# Shaping a nanobody against a single-stranded DNA-binding protein

An aspartate marks this site on the single-stranded DNA-binding protein of Aliarcobacter skirrowii, offering a negative charge on a strand beside several hydrophobic side chains. The binder is a nanobody, numbered sequentially along its chain rather than by an antibody scheme. All structures and outcomes here are computed, and none has been tested by experiment.

Target: MNKVILMGRFTKEPEIIELENGGLIAKCCLAKTKRYKKQNGEVVEDTLFIDVVAFNGLADVISKYTKKGSQILIAGELKLENWVSQDGSKKSKHIVQIDDIALLDKKEE

Starting binder: EVQLVESGGGLVQAGGSLRLSCVASGITYGLKSAAWYRQPPGNERDWVATIIEEYTFYADSVKGRFTVSRDNAKNTLYLQMNSLEPEDTATYYCWDSKNGIWGQGTLVTVSS

Computed backbone of the complex, before any changes:
């Protein structure tokens, strides 16, 4: 089983990429902030940031219904993304490939 | 072609119960994740509940009163609504995130 479920807010406008073949990709970063109180009474904020990607129909939903700051529930798979940076070094990061979403903000008609 | 059809709406007294159904038709597949939204008269469409696999999530306003469930053999999503309040009056929609498809809605009216 490989399943990640997160509720959080987009940190920026989703990047929408149209492929020449008509495919659609949406990329963004999700932030989830947790607040808790230490034993000494201090309130601490701990924020998770994770990059997310969606394809085709889900990317279309993201492009139509979300913006910077949108609250969203996502479910997906944890994936390792690899690339080579401009200086030639190999880079990697874990991302979530979205396979389900819920839009938690109110939508005006 | 995939279509979502809600049913089970109607008029009910406060404190009563209703069970909504959402049937996926056209191309048969199990609803792996699905959600209920509602739109009160003259207001925005609000999230109500989501089911993802065996996990369920609820808006604070309905937690403890509403239960989302599904029957994958029938391609059907359910919303059991108990202890209904007039504020629950709305058109209820199911939504399939994978296809970006809304149902047509079923009206629930809760009277005092």
């Amino acid at each position: 089983m490989n399943k990640v479920i997160l509720m959080g807010r987009f940190t920026k406008e989703p990047e929408i990429i149209e492929l020449e073949n008509g495919g659609l990709i949406a990329k963004c970063c999700l932030a989830k902030t947790k607040r808790y109180k230490k034993q000494n009474g201090e309130v601490v904020e701990d924020t998770l940031f994770i990059d997310v990607v969606a394809f085709n129909g889900l990317a279309d939903v993201i492009s139509k219904y979300t913006k910077k700051g949108s609250q969203i529930l996502i479910a997906g798979e944890l994936k390792l993304e690899n690339w080579v940076s401009q200086d030639g070094s190999k880079k990697s990061k874990h991302i979530v490939q979205i396979d389900d979403i819920a839009l938690l903000d109110k939508k005006e008609e | 072609e995939v279509q979502l059809v809600e049913s089970g709406g109607g008029l009910v007294q406060a404190g009563g119960s209703l069970r909504l159904s959402c049937v996926a038709s056209g191309i048969t597949y199990g609803l792996k994740s699905a959600a209920w939204y509602r739109q009160p008269p003259g207001n925005e469409r609000d999230w109500v509940a989501t089911i993802i696999e065996e996990y369920t999530f609820y808006a604070d306003s309905v937690k403890g009163r509403f239960t989302v469930s599904r029957d994958n053999a029938k391609n059907t999503l359910y919303l059991q609504m108990n202890s209904l309040e007039p504020e629950d009056t709305a058109t209820y929609y199911c939504w399939d995130s994978k296809n970006g498809i809304w149902g047509q809605g079923t009206l629930v009216t809760v009277s005092s």

The aspartate is the target's D100, which the binder meets with S33 from CDR1 and S97 from CDR3. The binder's CDR2 lies against target I5, L73 and A75, while its framework follows target L103 to E108. Every swap is in the binder, and each trial builds on the best design so far.

## Trial 1

K98Y replaces a CDR3 lysine that hydrogen-bonds to the backbone of target D99. Is this variant worse at binding than the starting design?

Prediction: Yes, worse, and its placement becomes uncertain. A rigid, neutral ring probably suits the acidic target pair D99 and D100 less than a flexible, positive side chain.

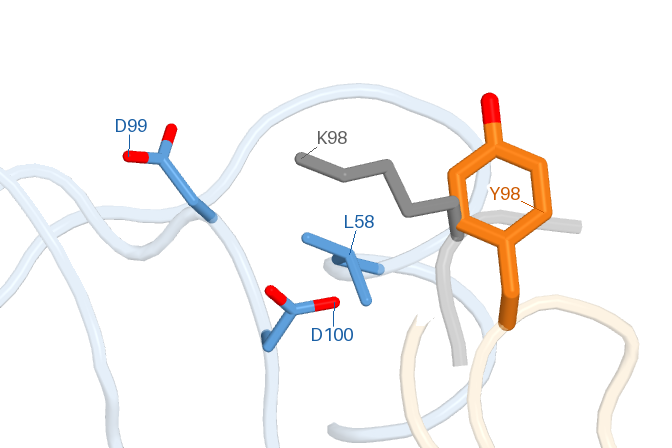
K98Y near target L58, D99 and D100, with the old side chain gray, the new one orange and target residues blue. The close-ups each come from a single predicted structure, whose polar contacts are dashed; the description keeps to bonds found in a majority of the models.

## Trial 2

S33L/I52L changes a serine that hydrogen-bonds to target D100 and a CDR2 isoleucine resting on target L73 and A75. Is this an improvement or a regression in binding?

Prediction: A large regression, with no reliable pose. Leucine cannot supply serine's hydroxyl, and it branches differently from isoleucine, so either swap could be responsible.

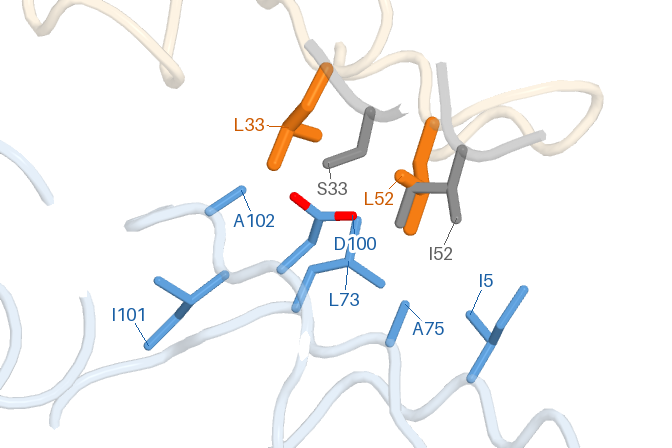
S33L/I52L near target I5, L73, A75 and D100.

## Trial 3

W95I/K98N alters CDR3, where the tryptophan touches V61 on a target helix and the lysine bonds to target D99's backbone. Claim: this variant binds better than the best design so far. Agree or disagree?

Prediction: Disagree; it binds worse, and its position is unresolved. Losing the broad ring, the positive charge or both may explain this.

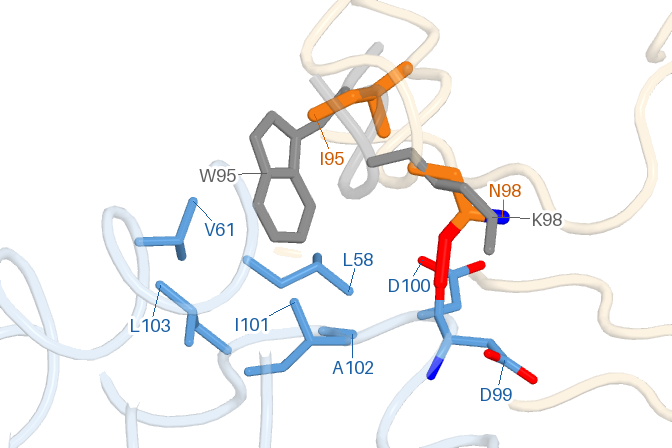
W95I/K98N near target V61, D99, D100 and I101.

## Trial 4

S33Y/K98R changes the hydrogen-bond partners of target D100 and D99, respectively. Where does its binding stand relative to the best design so far?

Prediction: Behind, with no dependable arrangement. Arginine keeps the charge, whereas tyrosine may be too bulky for serine's place, but the swaps are not tested separately.

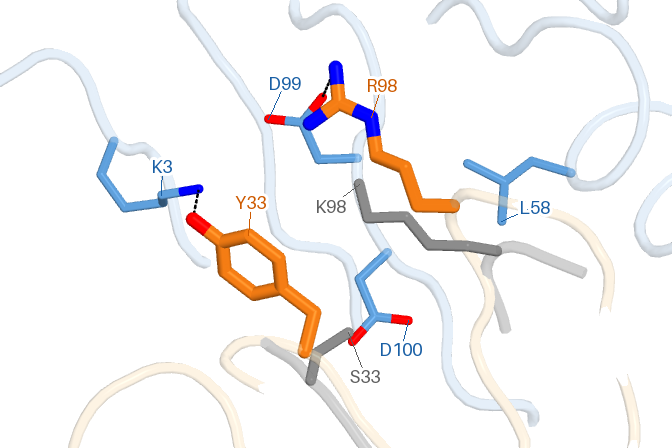
S33Y/K98R near target K3, D99 and D100.

## Trial 5

S97L replaces a CDR3 serine that hydrogen-bonds to target D100 and touches I101. Does it outperform the best design so far at binding?

Prediction: Yes, it outperforms, and S97L is carried forward. Leucine gives up the bond to target D100 but lies against D100, I101 and A102, and forms a backbone-to-backbone hydrogen bond with I101. Binder W95 also gains a bond to I101's backbone. A well-fitting nonpolar side chain seems to seat CDR3 against this strand.

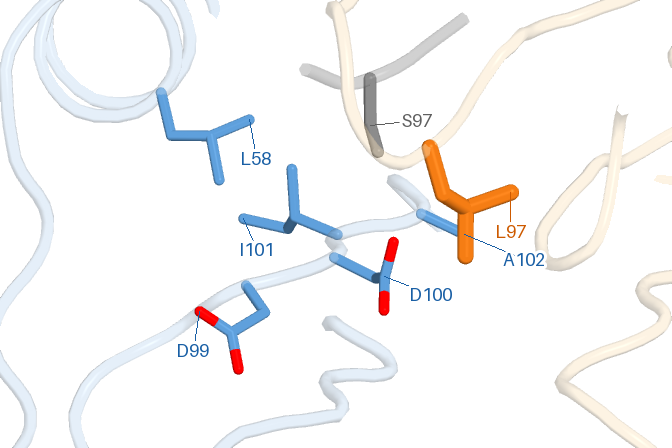
S97L near target D100, I101 and A102.

## Trial 6

F57M replaces a CDR2 phenylalanine lying on target I5 and L73. Does the binder become less sticky toward the target?

Prediction: Yes, much less sticky, and it cannot be placed with confidence. Methionine is also hydrophobic, so this patch probably favors the shape of a flat, rigid ring.

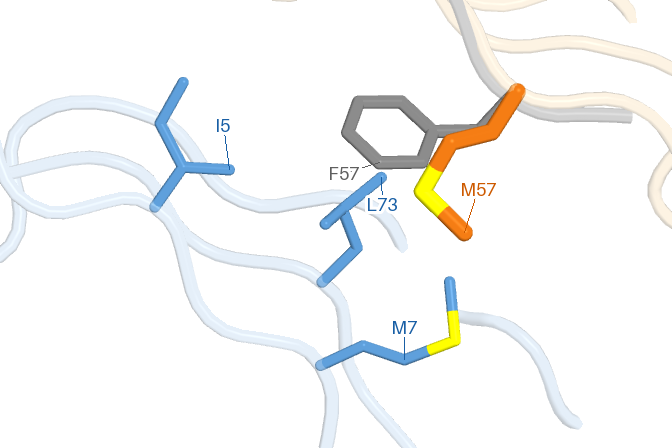
F57M, laid onto the earlier design's pose, near target I5, M7 and L73.

## Trial 7

L97K replaces the leucine lying along target D100, I101 and A102. Is this variant worse at binding than the best design so far?

Prediction: Yes, far worse, with no settled pose. Despite the nearby aspartate, lysine probably pays for putting a charge where leucine fits snugly.

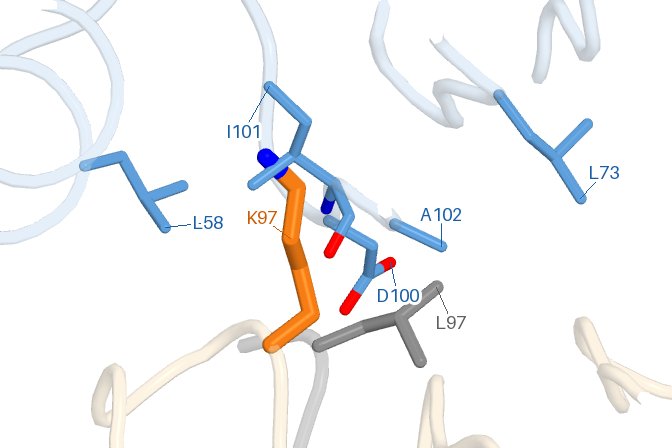
L97K, laid onto the earlier design's pose, near target D100, I101 and A102.

## Trial 8

Y55F/L97I changes a CDR2 tyrosine touching target I5 and the leucine on target D100 to A102. For binding, is this an improvement or a regression?

Prediction: A large regression, leaving the complex ill-defined. Isoleucine branches closer to the backbone and may disturb the pairing with target I101, though this trial cannot separate the swaps.

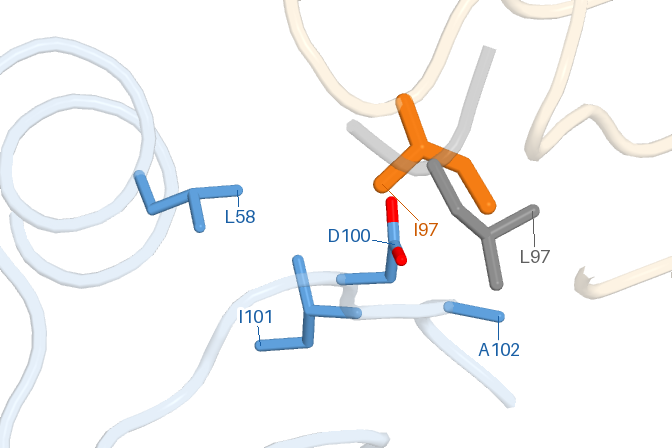
L97I near target D100, I101 and A102.

## Trial 9

F57L/G100H replaces the ring on target I5 and L73 and a CDR3 glycine that only grazes target V61. Claim: this variant binds better. Agree or disagree?

Prediction: Disagree; it binds far worse, and no clear pose emerges. Losing the ring could suffice, as with F57M, although histidine may also crowd the loop.

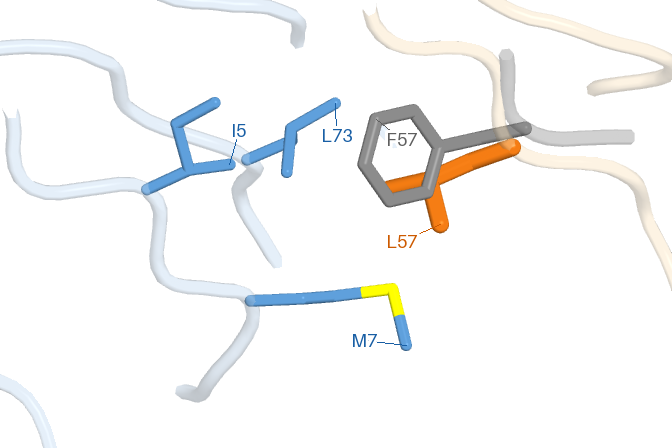
F57L near target I5, M7 and L73.

## Trial 10

F57M/L97K changes both the ring on target I5 and L73 and the leucine on target D100 to A102. Where does its binding stand against the best design so far?

Prediction: Far behind, with uncertain placement. Each swap is damaging alone, and nothing suggests that one compensates for the other.

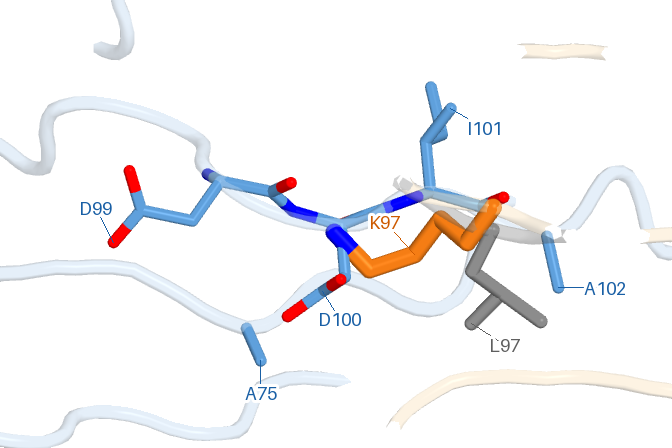
L97K, laid onto the earlier design's pose, near target D100, I101 and A102.

## Trial 11

F57D/L97P again replaces the ring on target I5 and L73 and the leucine paired with target I101. Does it outperform the best design so far?

Prediction: No, it underperforms badly and lacks a trustworthy pose. Aspartate brings charge to a nonpolar patch, while proline restricts the backbone and has no amide hydrogen to donate. Either could be enough.

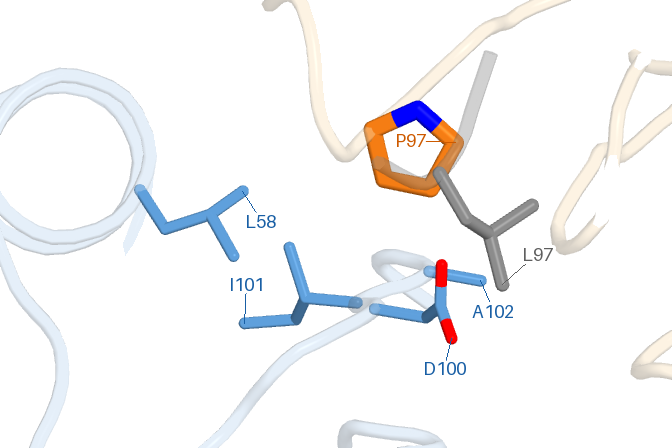
L97P near target D100, I101 and A102.

## Trial 12

E53D/Y55K changes a CDR2 glutamate salt-bridged to target K3 and the tyrosine on target I5. Does the binder become less sticky?

Prediction: Yes, much less sticky, and its orientation is unclear. Aspartate preserves the charge, so the likelier cause is lysine, which removes a ring and adds a positive charge near target K3.

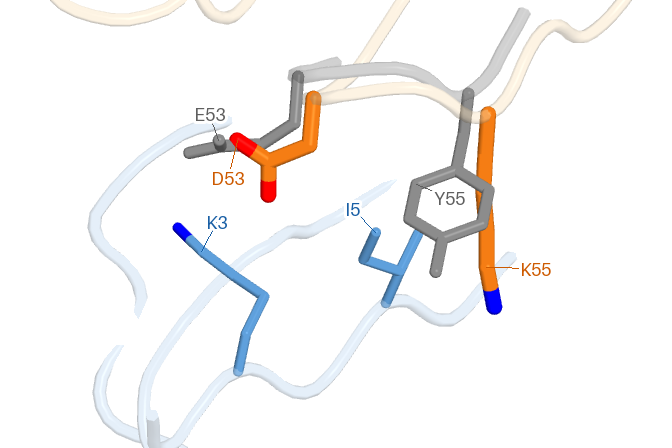
E53D/Y55K near target K3 and I5.

## Trial 13

Y55F/K98R changes the tyrosine on target I5 and the lysine, which now only brushes target L58, D99 and D100. Is this variant worse at binding than the best design so far?

Prediction: No, it is better, and both swaps are kept. Phenylalanine still rests on target I5. Arginine lies against target D99, bonds to its backbone and forms a salt bridge with D100, despite approaching the like-charged K3. These contacts plausibly explain the gain, though neither swap is isolated. Their earlier setbacks may therefore reflect their partners, L97I and S33Y, or the different starting points.

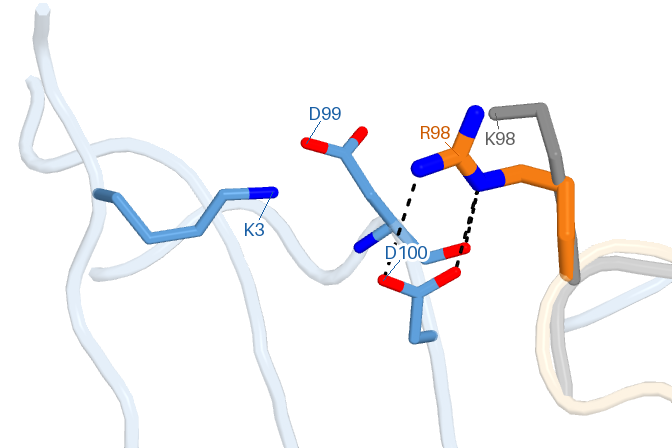
K98R near target K3, D99 and D100.

## Trial 14

L97K/R98Y replaces the leucine on target D100 to A102 and the arginine engaging target D99 and D100. Is this an improvement or a regression in binding?

Prediction: A large regression, with no convincing pose. Moving the positive charge one position earlier likely sacrifices both the leucine's fit and the salt bridge.

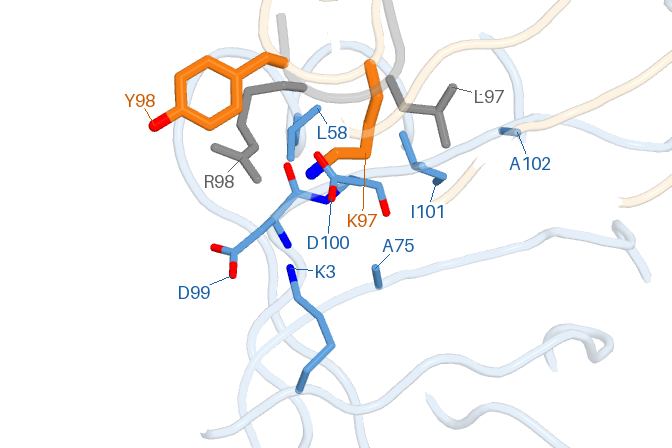
L97K/R98Y, laid onto the earlier design's pose, near target D99, D100, I101 and A102.

## Trial 15

F55N/G100F changes the ring on target I5 and the glycine that skims target V61. Claim: this variant binds better. Agree or disagree?

Prediction: Disagree; it binds far worse and cannot be positioned reliably. Asparagine offers I5 little nonpolar surface, and phenylalanine may not fit in glycine's place.

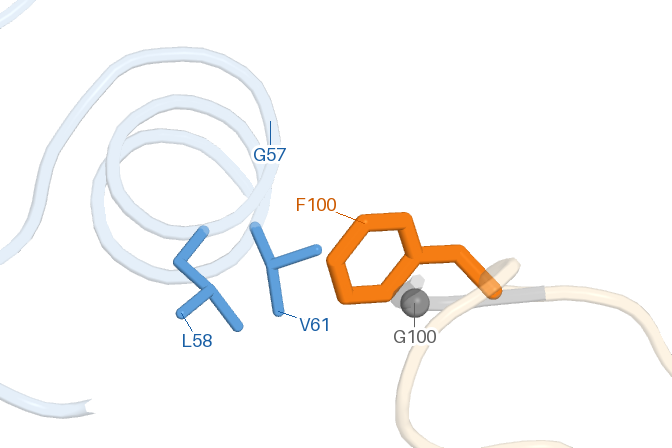
G100F near target G57, L58 and V61.

## Trial 16

L97Y/G100N replaces the leucine paired with target I101 and the glycine beside target V61. Where does its binding stand against the best design so far?

Prediction: Far behind, despite new contacts. Asparagine bonds to target D60 and touches V61, and binder Y37, T50 and I52 reach target K107, A102 and D100, respectively. Tyrosine still touches target I101 and A102 but loses D100. The bonds from binder positions 95 and 97 to I101's backbone both disappear, and binder I52 leaves target I5. The strand pairing seems to matter more than the added contacts.

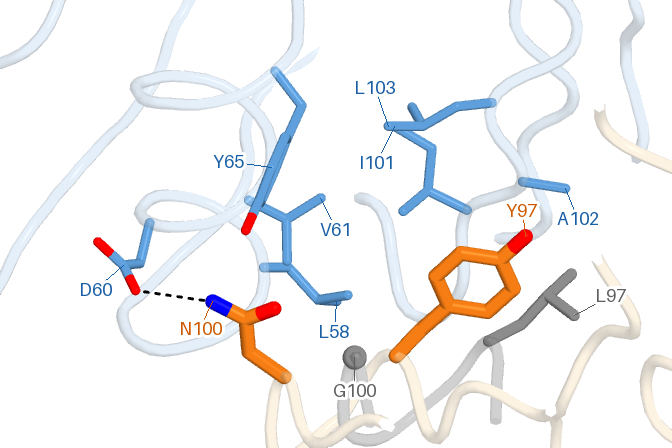
L97Y/G100N near target D60, V61, I101 and A102.

## Trial 17

Y29D/E53D changes a CDR1 tyrosine with no lasting target contact and the glutamate that touches and salt-bridges target K3. Does it outperform the best design so far?

Prediction: Yes, it outperforms, and both swaps are kept. Binder D53 retains the salt bridge, while D29 has no stable contact. Elsewhere, binder R98 settles against target D100 and framework W102 hydrogen-bonds to target Y65. The contacts at the swapped positions do not explain the gain, and neither swap can be credited alone.

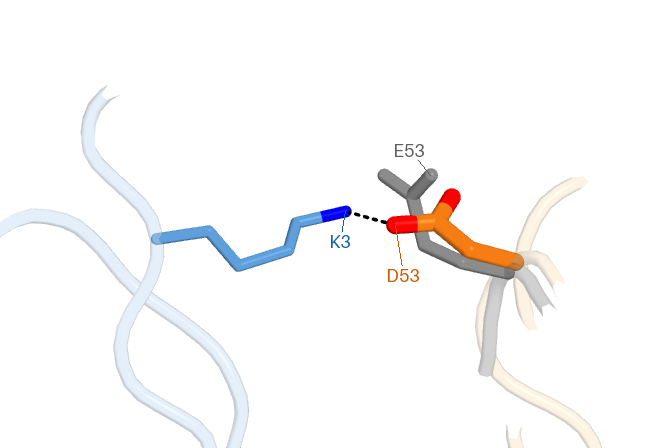
E53D near target K3.

## What this target wants

The best design overall carries Y29D/E53D/Y55F/S97L/K98R. It is predicted to bind far better than the starting design, with a confidently modelled interface.

Final binder: EVQLVESGGGLVQAGGSLRLSCVASGITDGLKSAAWYRQPPGNERDWVATIIDEFTFYADSVKGRFTVSRDNAKNTLYLQMNSLEPEDTATYYCWDLRNGIWGQGTLVTVSS

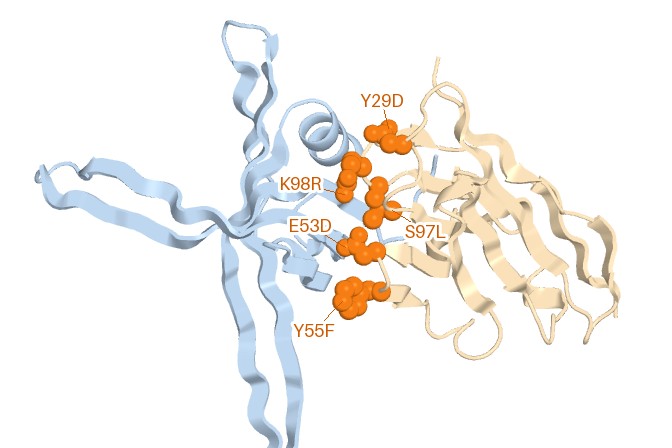
The final complex, with the target pale blue, the binder pale orange and side chains that differ from the start as orange spheres.

The predictions favor a CDR3 seated against the target's D99 to A102 strand. Leucine at binder position 97 has the clearest support, with its backbone and W95 both bonded to target I101. Around target D100, the favored arrangement is a small hydrogen-bonding serine at binder position 33 and arginine at 98.

In CDR2, the predictions favor rings at 55 and 57, joined by I52, over the nonpolar patch of target I5, L73 and A75, with an acidic residue at 53 facing target K3. Framework Y37 and E44 to W47 lie along target L103 to K107, but no trial varies them.

The predictions argue against lysine at binder position 97 and against losing the ring at 57. With less certainty, because these swaps come in pairs, they also disfavor isoleucine, proline or tyrosine at 97, larger residues at 33 or 100, and lysine or asparagine at 55.